# Mutating a minibinder against proteasome assembly chaperone 3

The target was proteasome assembly chaperone 3 from the Chlorella clade, or possibly one domain of it: MAATSVSGVPLRSEAFEAEVGGAVARCLLTAYADRLLVIVSQLGTLGSIISAERERVLGGGETYRVDTLLGPREQPLPELCARQLAERLAAAGSYKPLLLCLALRRDALTRAGVAQVVAAVTQHAAAVLGASSAPPAAQPQAPPPM

The starting design was an 82-residue minibinder: MRKLSEEERDEFQLELLIDFLDKLAAEGKYSKSKLKEFLKGMKFGDEEFEKELLEMIEKADENNEEDWEKIREFVLKKLFNR

Backbone model:
């Protein structure tokens, strides 16, 4: 559930509001050494807890393992949210495993609501992940998703 | 998009902590290490509360539900006295 780090202390944390489905969602982003914790809640709870990690697979293509760790399983929209967030963070240079806690109102749990969550979290992720130089030619690259 | 004030963040984190405790209770397996890990990086704007909370967690018996109910009540009092 919670991120575990051998060295212990998260580097940065940000709390903000975003509009999702016409209502406010409270968001908390916390970067640990070994993962990113993202909490998006309209209900004051942690909701479904979902992990997303990049996988290496034979045959190519970008692939993510997305598992619901707590909450109703086989929920396509929360799992889509975790996948899209992981993809956006990887495009911005972060391959940390993602732990998403998502508690949206039923009327906000839609494709449009997911897009709003992804956009809001992506907009604020740089502040939590810290400043880093990211010219593509100058950085060792994580393996691309297959 | 609006950043939360320190007071708003602290209240949100207390609400989340209550739910985290409820999730541990629902699993039937209390864990000091999971709770301490969840608390890393959180600030509640009250050093005395934070110190007492950590002391209660250290003294709690992972097999004694009443110890964990006392922790939950302590957090609830902080939330509703803000």
């Amino acid at each position: 559930m919670a991120a575990t780090s051998v060295s212990g202390v998260p580097l940065r944390s940000e709390a903000f509001e975003a509009e999702v489905g016409g209502a406010v969602a409270r968001c908390l982003l916390t970067a640990y050494a070994d993962r990113l914790l993202v909490i998006v809640s309209q209900l004051g709870t942690l909701g479904s807890i979902i992990s997303a990690e990049r996988e290496r697979v034979l045959g190519g293509g970008e692939t993510y393992r997305v598992d619901t760790l707590l909450g109703p399983r086989e929920q396509p929209l929360p799992e889509l949210c975790a996948r899209q967030l992981a993809e956006r963070l990887a495009a911005a240079g972060s391959y940390k495993p993602l732990l998403l806690c998502l508690a949206l109102r039923r009327d906000a749990l839609t494709r449009a609501g997911v897009a709003q969550v992804v956009a809001a979290v992506t907009q604020h992720a740089a502040a939590v992940l810290g400043a880093s130089s990211a010219p593509p030619a100058a950085q060792p690259q994580a393996p691309p998703p297959m | 998009m609006r950043k939360l004030s320190e007071e708003e963040r602290d209240e949100f984190q207390l609400e989340l902590l209550i739910d985290f405790l409820d999730k541990l209770a629902a699993e039937g397996k209390y864990s000091k290490s999971k709770l301490k890990e969840f608390l890393k990086g959180m600030k509640f704007g009250d050093e005395e509360f934070e110190k007492e909370l950590l002391e209660m967690i250290e003294k709690a018996d992972e097999n004694n539900e009443e110890d964990w109910e006392k922790i939950r009540e302590f957090v609830l009092k902080k939330l509703f006295n803000r």

The site comprised target strands and an adjoining loop carrying T45 and L46. The binder's N-terminal segment paired with the target strand at A15 and E17, its first helix ran across target R26, L28 and I39 to the loop, and its second helix brought F38 against target L46. All structures and binding effects came from modelling and evaluating interfaces by computer, and none was measured.

1. The opening mutation, D19Q, replaced a first-helix aspartate that rested on target T45 and hydrogen-bonded to the backbone of L46. Predicted binding was far weaker. The binder could not be placed reliably, but glutamine, being longer and uncharged, may have suited that backbone site poorly.

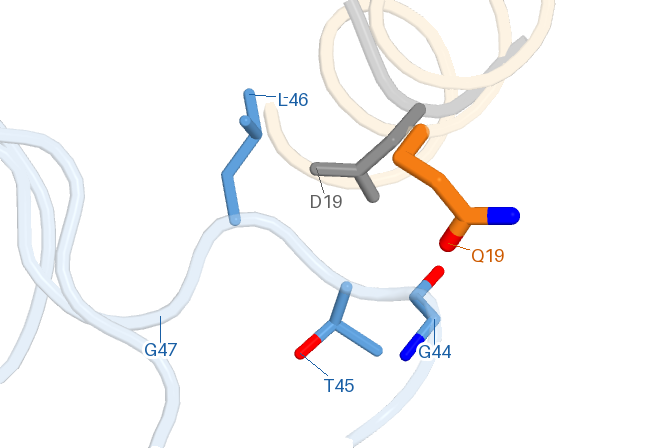
D19Q beside target G44, T45, L46 and G47, with the old side chain gray, the new one orange and target residues blue. Dashes in these pictures mark polar contacts in a single prediction; some don't hold up in repeat predictions, and the text doesn't count them.

2. F12I and E37Q were made together. Binder F12, in the first helix, lay against target R26, C27 and S41, while E37, in the second, grazed target Y32. The variant ranked far worse and had no dependable binding orientation. Loss of the aromatic ring was a plausible cause, although neither mutation was tested alone.

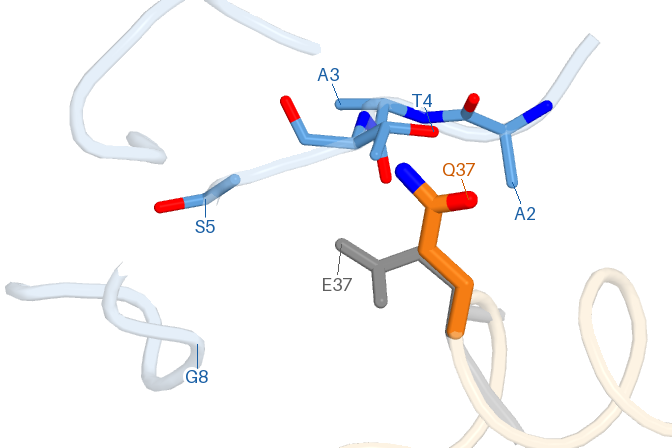
E37Q, superimposed on the earlier design's pose, near target A2, A3, T4, S5 and G8.

3. L16F enlarged a first-helix leucine that sat against target I39, T45 and L46. The modelled interaction became much weaker. The phenylalanine kept those neighbours and reached target S41, but the binder shifted and its F12 lost S41. Despite added contacts elsewhere, the ring was probably too bulky for the original fit.

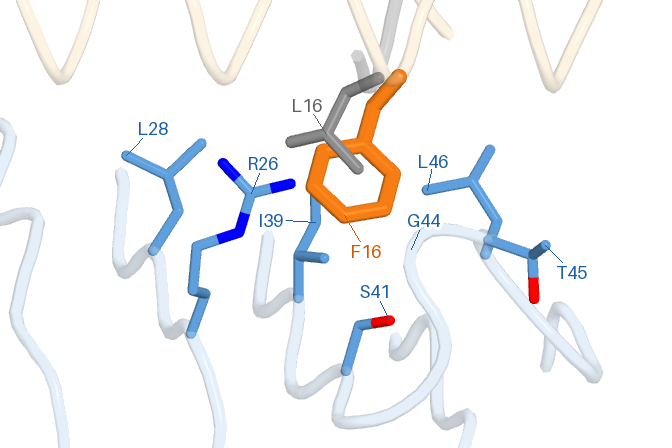
L16F among target L28, I39, S41, T45 and L46.

4. K40S shortened a second-helix lysine that only brushed target Y32. The ranking was about the same, and the mutation was not kept. Serine made glancing contact with target L11 and Y32, suggesting that the lysine side chain had contributed little.

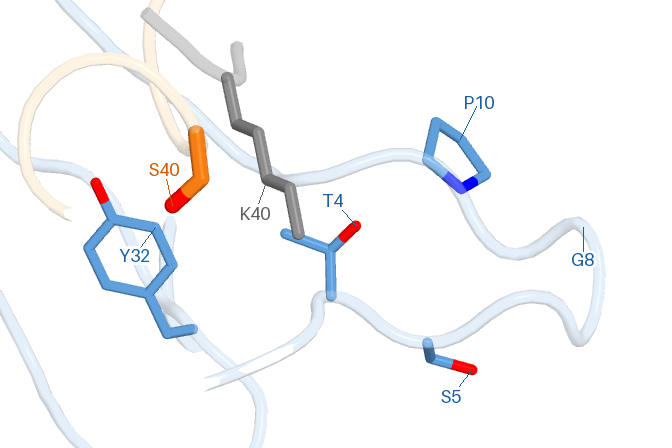
K40S near target T4, S5, G8, P10 and Y32.

5. This round combined F20I, at a first-helix residue resting on target L46, with K40E, at the lysine beside target Y32. By the model, the variant was less likely to bind. Isoleucine still met L46, and glutamate skimmed target S7, L11 and Y32. The contacts offered no clear explanation; either β-branching within the helix or the charge reversal could have been responsible.

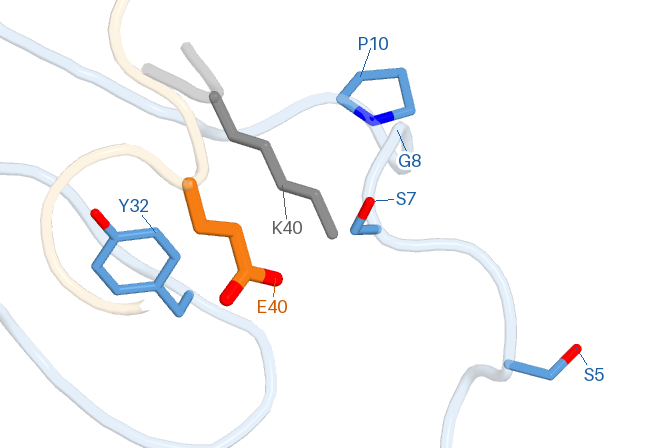
K40E near target S5, S7, G8, P10 and Y32.

6. D19N put an amide of similar size in place of the aspartate that touched target T45 and bonded to the L46 backbone. The design ranked far worse. Asparagine retained both interactions and also leaned on L46, but the binder moved. Taken with D19Q, this suggested that the charge mattered, perhaps because a carboxylate accepts a backbone hydrogen bond more strongly than an amide does.

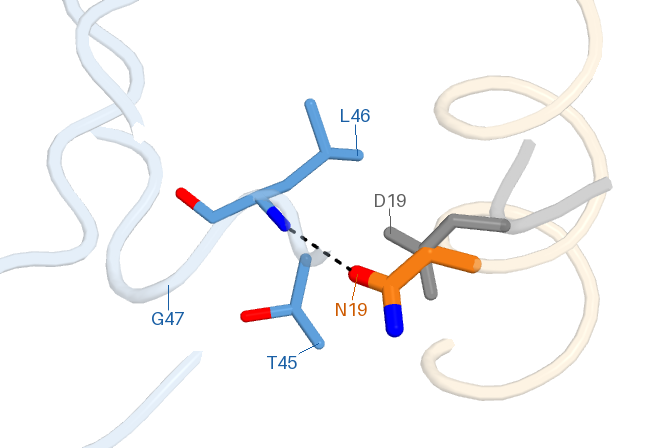
D19N beside target T45, L46 and G47.

7. M1Q changed the binder's first residue, which lay on target F16 and H124, and K34L changed a second-helix residue with no persistent target contact. Predicted binding was stronger, and this variant became the working design. Q1 contacted target A18, A120 and H124 and hydrogen-bonded to Q123 and H124, while binder E27 gained a bond to the backbone of target G71. Binder L34 still had no regular partner. The new hydrogen bonds may have helped, but the two mutations' effects could not be separated.

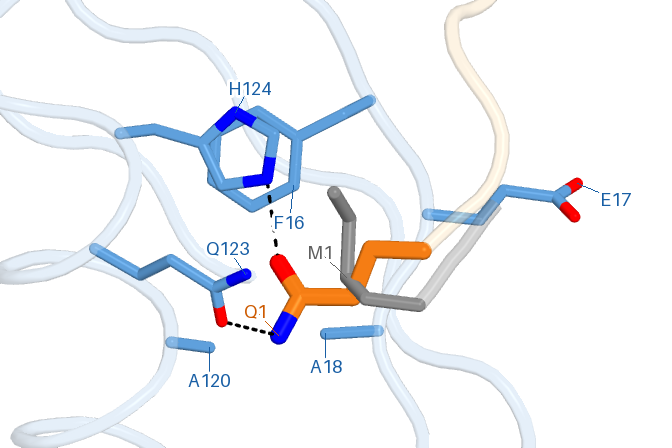
M1Q among target F16, A18, A120, Q123 and H124.

8. F12S removed the ring lying on target R26, C27 and S41, and K29Q altered a loop residue that lightly touched target L69 and L70. The modelled interaction was far weaker, with no trustworthy placement of the binder. Serine probably covered too little of the strand surface, though K29Q may have contributed.

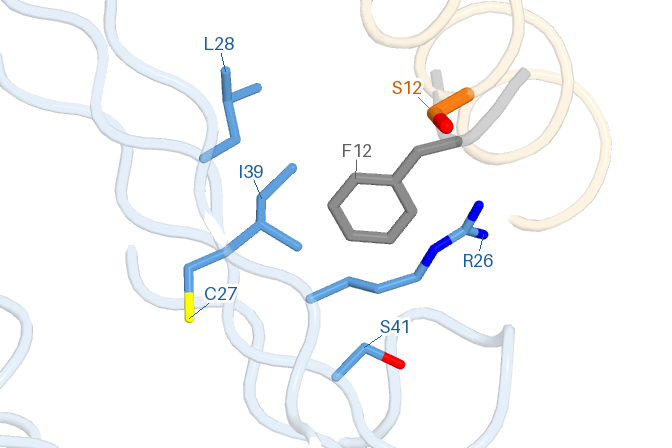
F12S facing target R26, C27, L28, I39 and S41.

9. E6D, at a first-helix position without lasting target contact, was paired with K40S. In the working design, K40 lay against target Y32 and made a backbone hydrogen bond to it. Predicted binding was essentially unchanged, and neither mutation was retained. Serine only grazed target L11 and Y32, but binder G41 gained a backbone bond to Y32, which may have compensated.

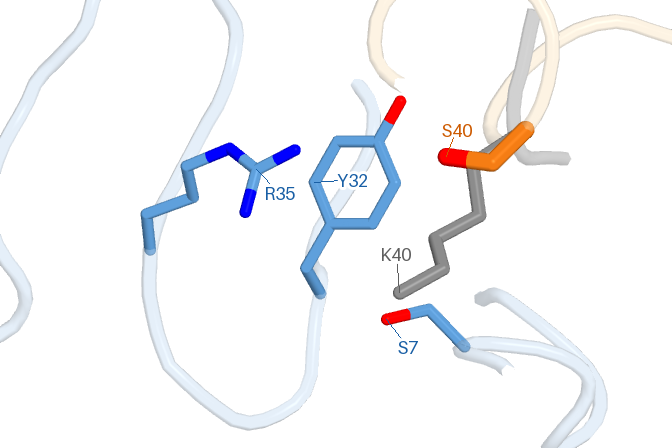
K40S near target S7, Y32 and R35.

10. R9P replaced a first-helix arginine that leaned on target A15. The variant was much less likely to bind, by the model. Proline made no consistent contact, the binder shifted, and its Q1 lost target A18 and H124. Because proline lacks a backbone amide hydrogen, it may have distorted the helix as well as removing the arginine's contact.

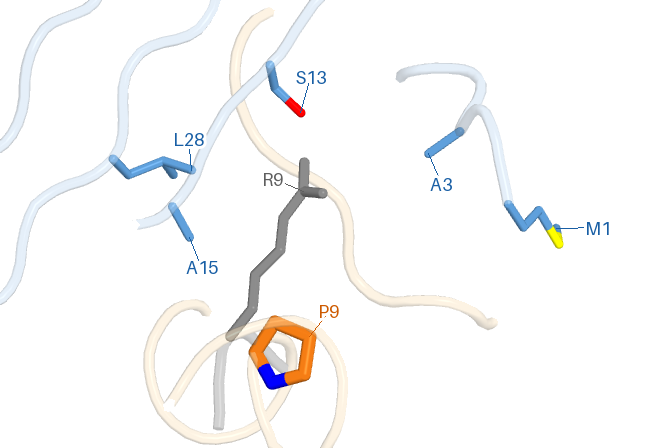
R9P near target S13, A15 and L28.

11. R9H exchanged the same arginine, over target A15, for histidine. This too ranked far worse. Histidine touched target A15 and L28, while binder L16 lost target T45. The two substitutions together suggested a need for arginine's reach or charge, since contact with A15 alone was not enough.

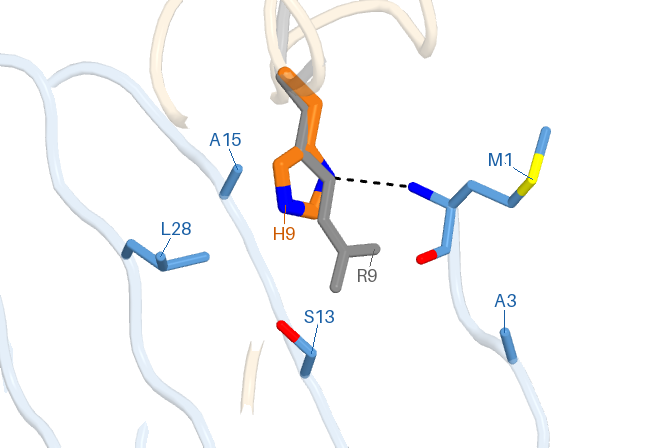
R9H near target S13, A15 and L28.

12. L4H and K29M changed two loop residues. Binder L4 shared a backbone hydrogen bond with target A15 and nestled against A15, F16 and E17, whereas K29 just reached target L69 and L70. Predicted binding became far weaker, and the arrangement of the complex was uncertain. The more polar histidine may have unsettled the strand pairing, but its effect was not isolated.

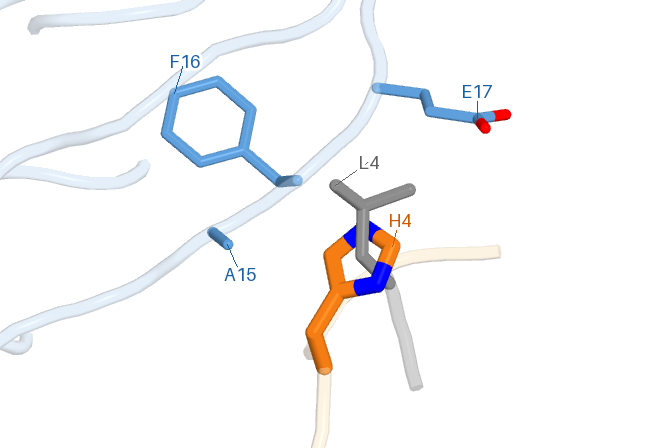
L4H alongside target A15, F16 and E17.

13. F12P placed proline where the phenylalanine had covered target R26, C27 and S41. The design ranked far worse and could not be positioned with confidence. Proline probably both vacated that surface and disturbed the first helix.

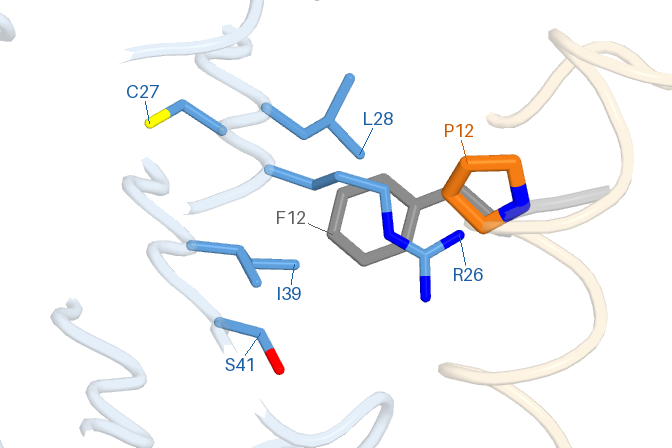
F12P, superimposed on the earlier design's pose, facing target R26, C27, L28, I39 and S41.

14. F12E introduced an acid at the position contacting target R26, C27 and S41, while K40V replaced the lysine that lay on and bonded to target Y32. The modelled interaction weakened greatly, leaving no reliable complex to inspect. Glutamate could in principle have paired with R26, but charge seemed a poor substitute for the ring. The share due to K40V remained unknown.

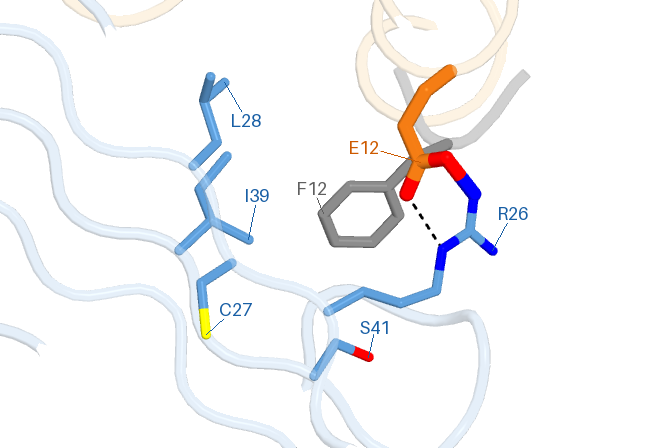
F12E facing target R26, C27, L28, I39 and S41.

15. G41M added a side chain to a second-helix glycine that scarcely met target L11. The variant was about as likely to bind as before, by the model, so glycine stayed. Methionine contacted target Y32, L37 and L99 and made a backbone hydrogen bond to Y32. Why this extra packing brought no benefit was not apparent.

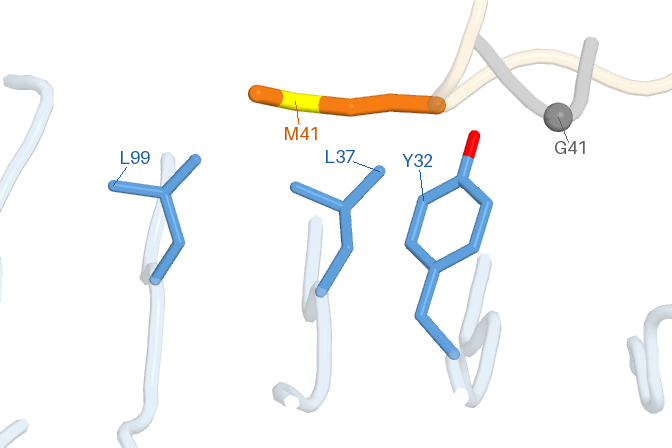
G41M, with the old binder superimposed on the new pose, beside target Y32, L37 and L99.

16. F12H substituted a smaller, more polar ring for the one on target R26, C27 and S41. Predicted binding was weaker, though less severely than in the other F12 variants. Histidine kept only R26, which also lost its salt bridge to binder E15 and lay close to the like-charged binder R2. A flat ring therefore seemed to preserve part of phenylalanine's role.

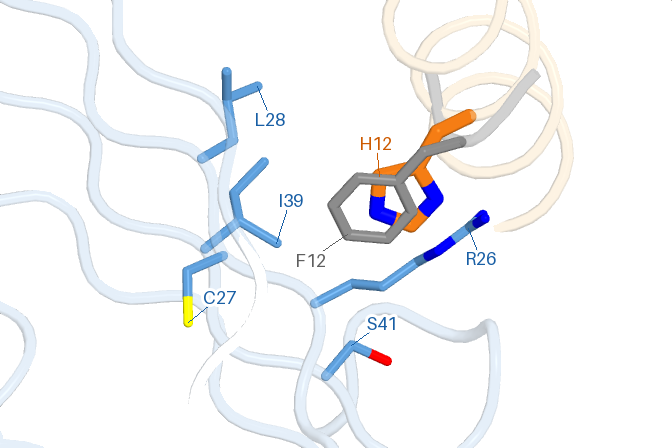
F12H facing target R26, C27, L28, I39 and S41.

17. F20L replaced a phenylalanine that, in the working design, contacted target L46, I49 and L70. The modelled interaction got stronger, and the mutation was carried forward. Leucine touched only L46, and binder E27 lost its bond to target G71. However, binder L34 now met target L70, and binder E37 met target Y32 and R35. The smaller side chain may have let the second helix settle closer, without the β-branching of the isoleucine in round 5.

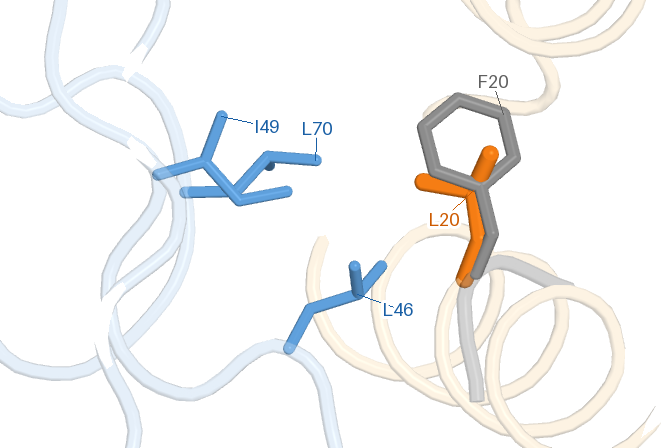
F20L beside target L46, I49 and L70.

18. L24F was combined with F38L. Binder L24, in the first helix, brushed target L70, while F38 lay among target L37, L46, I49, L99 and C101 and made a backbone bond to Y32. The ranking hardly moved, and the pair was not adopted. F24 had no stable contact, L38 kept only target L37 and L46, and binder K23 lost target L46 and G47. New contacts, including hydrogen bonds from binder E37 to target Y32 and binder G41 to target T30, may have offset the losses.

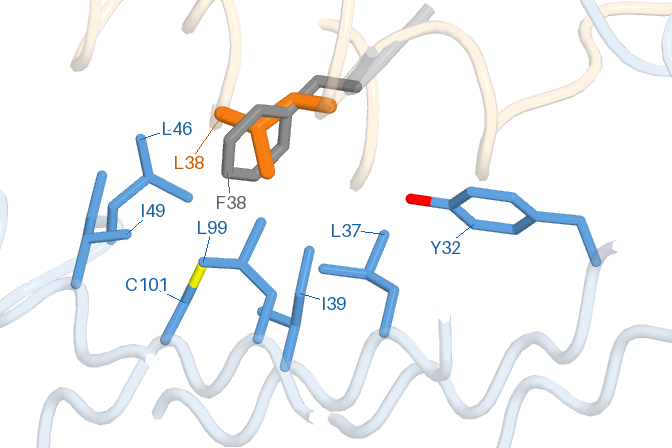
F38L among target Y32, L37, L46, I49, L99 and C101.

19. L34D put a charge in place of the second-helix leucine resting on target L70. The variant ranked worse. Aspartate lost that contact, binder K23 lost its packing and hydrogen bond with target G47, and binder E27 lost a salt bridge to target R73. A short acid was probably ill suited to this hydrophobic edge.

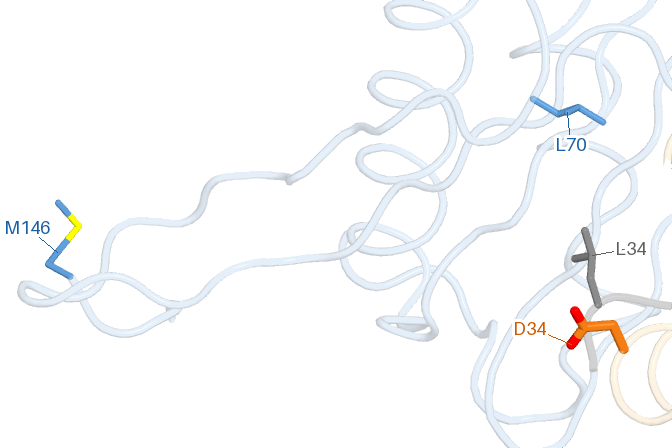
L34D near target L70 and M146.

The best design overall came from round 17, carried M1Q, K34L and F20L, and ranked far better than the start: QRKLSEEERDEFQLELLIDLLDKLAAEGKYSKSLLKEFLKGMKFGDEEFEKELLEMIEKADENNEEDWEKIREFVLKKLFNR

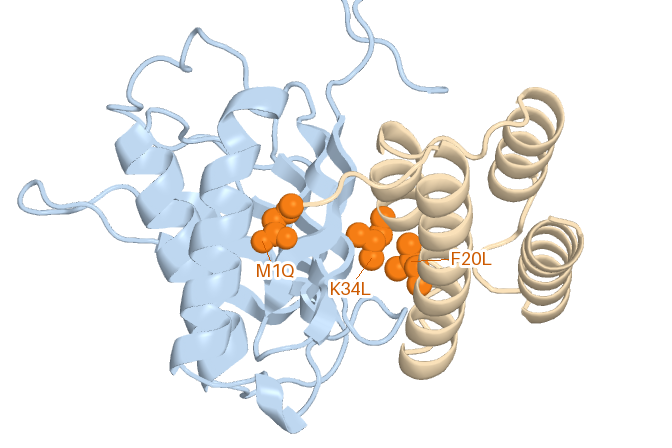
The final complex, with the target pale blue, the binder pale orange and side chains that differ from the start shown as orange spheres.

For this target, the predictions favored a closely fitted first helix on the binder: arginine at 9 over target A15, phenylalanine at 12 against target R26 and S41, leucine at 16 against target I39, T45 and L46, and aspartate at 19 bonded to the L46 backbone. At binder position 20, leucine was preferred to phenylalanine. The confidently modelled final complex also retained the strand pairing of binder R2 and L4 and had salt bridges from binder E15 and E27 to target R26 and R73, respectively, although these were not tested individually.

On the second helix, the predictions preferred leucine to aspartate at 34, beside target L70. They tolerated serine at 40, methionine at 41 and, alongside L24F, leucine at 38. Glutamine at 1 was favored in combination with K34L. The predictions argued against proline or histidine at 9 or 12, a bulky ring at 16 and a neutral amide at 19, and they did not reward extra contacts for their own sake.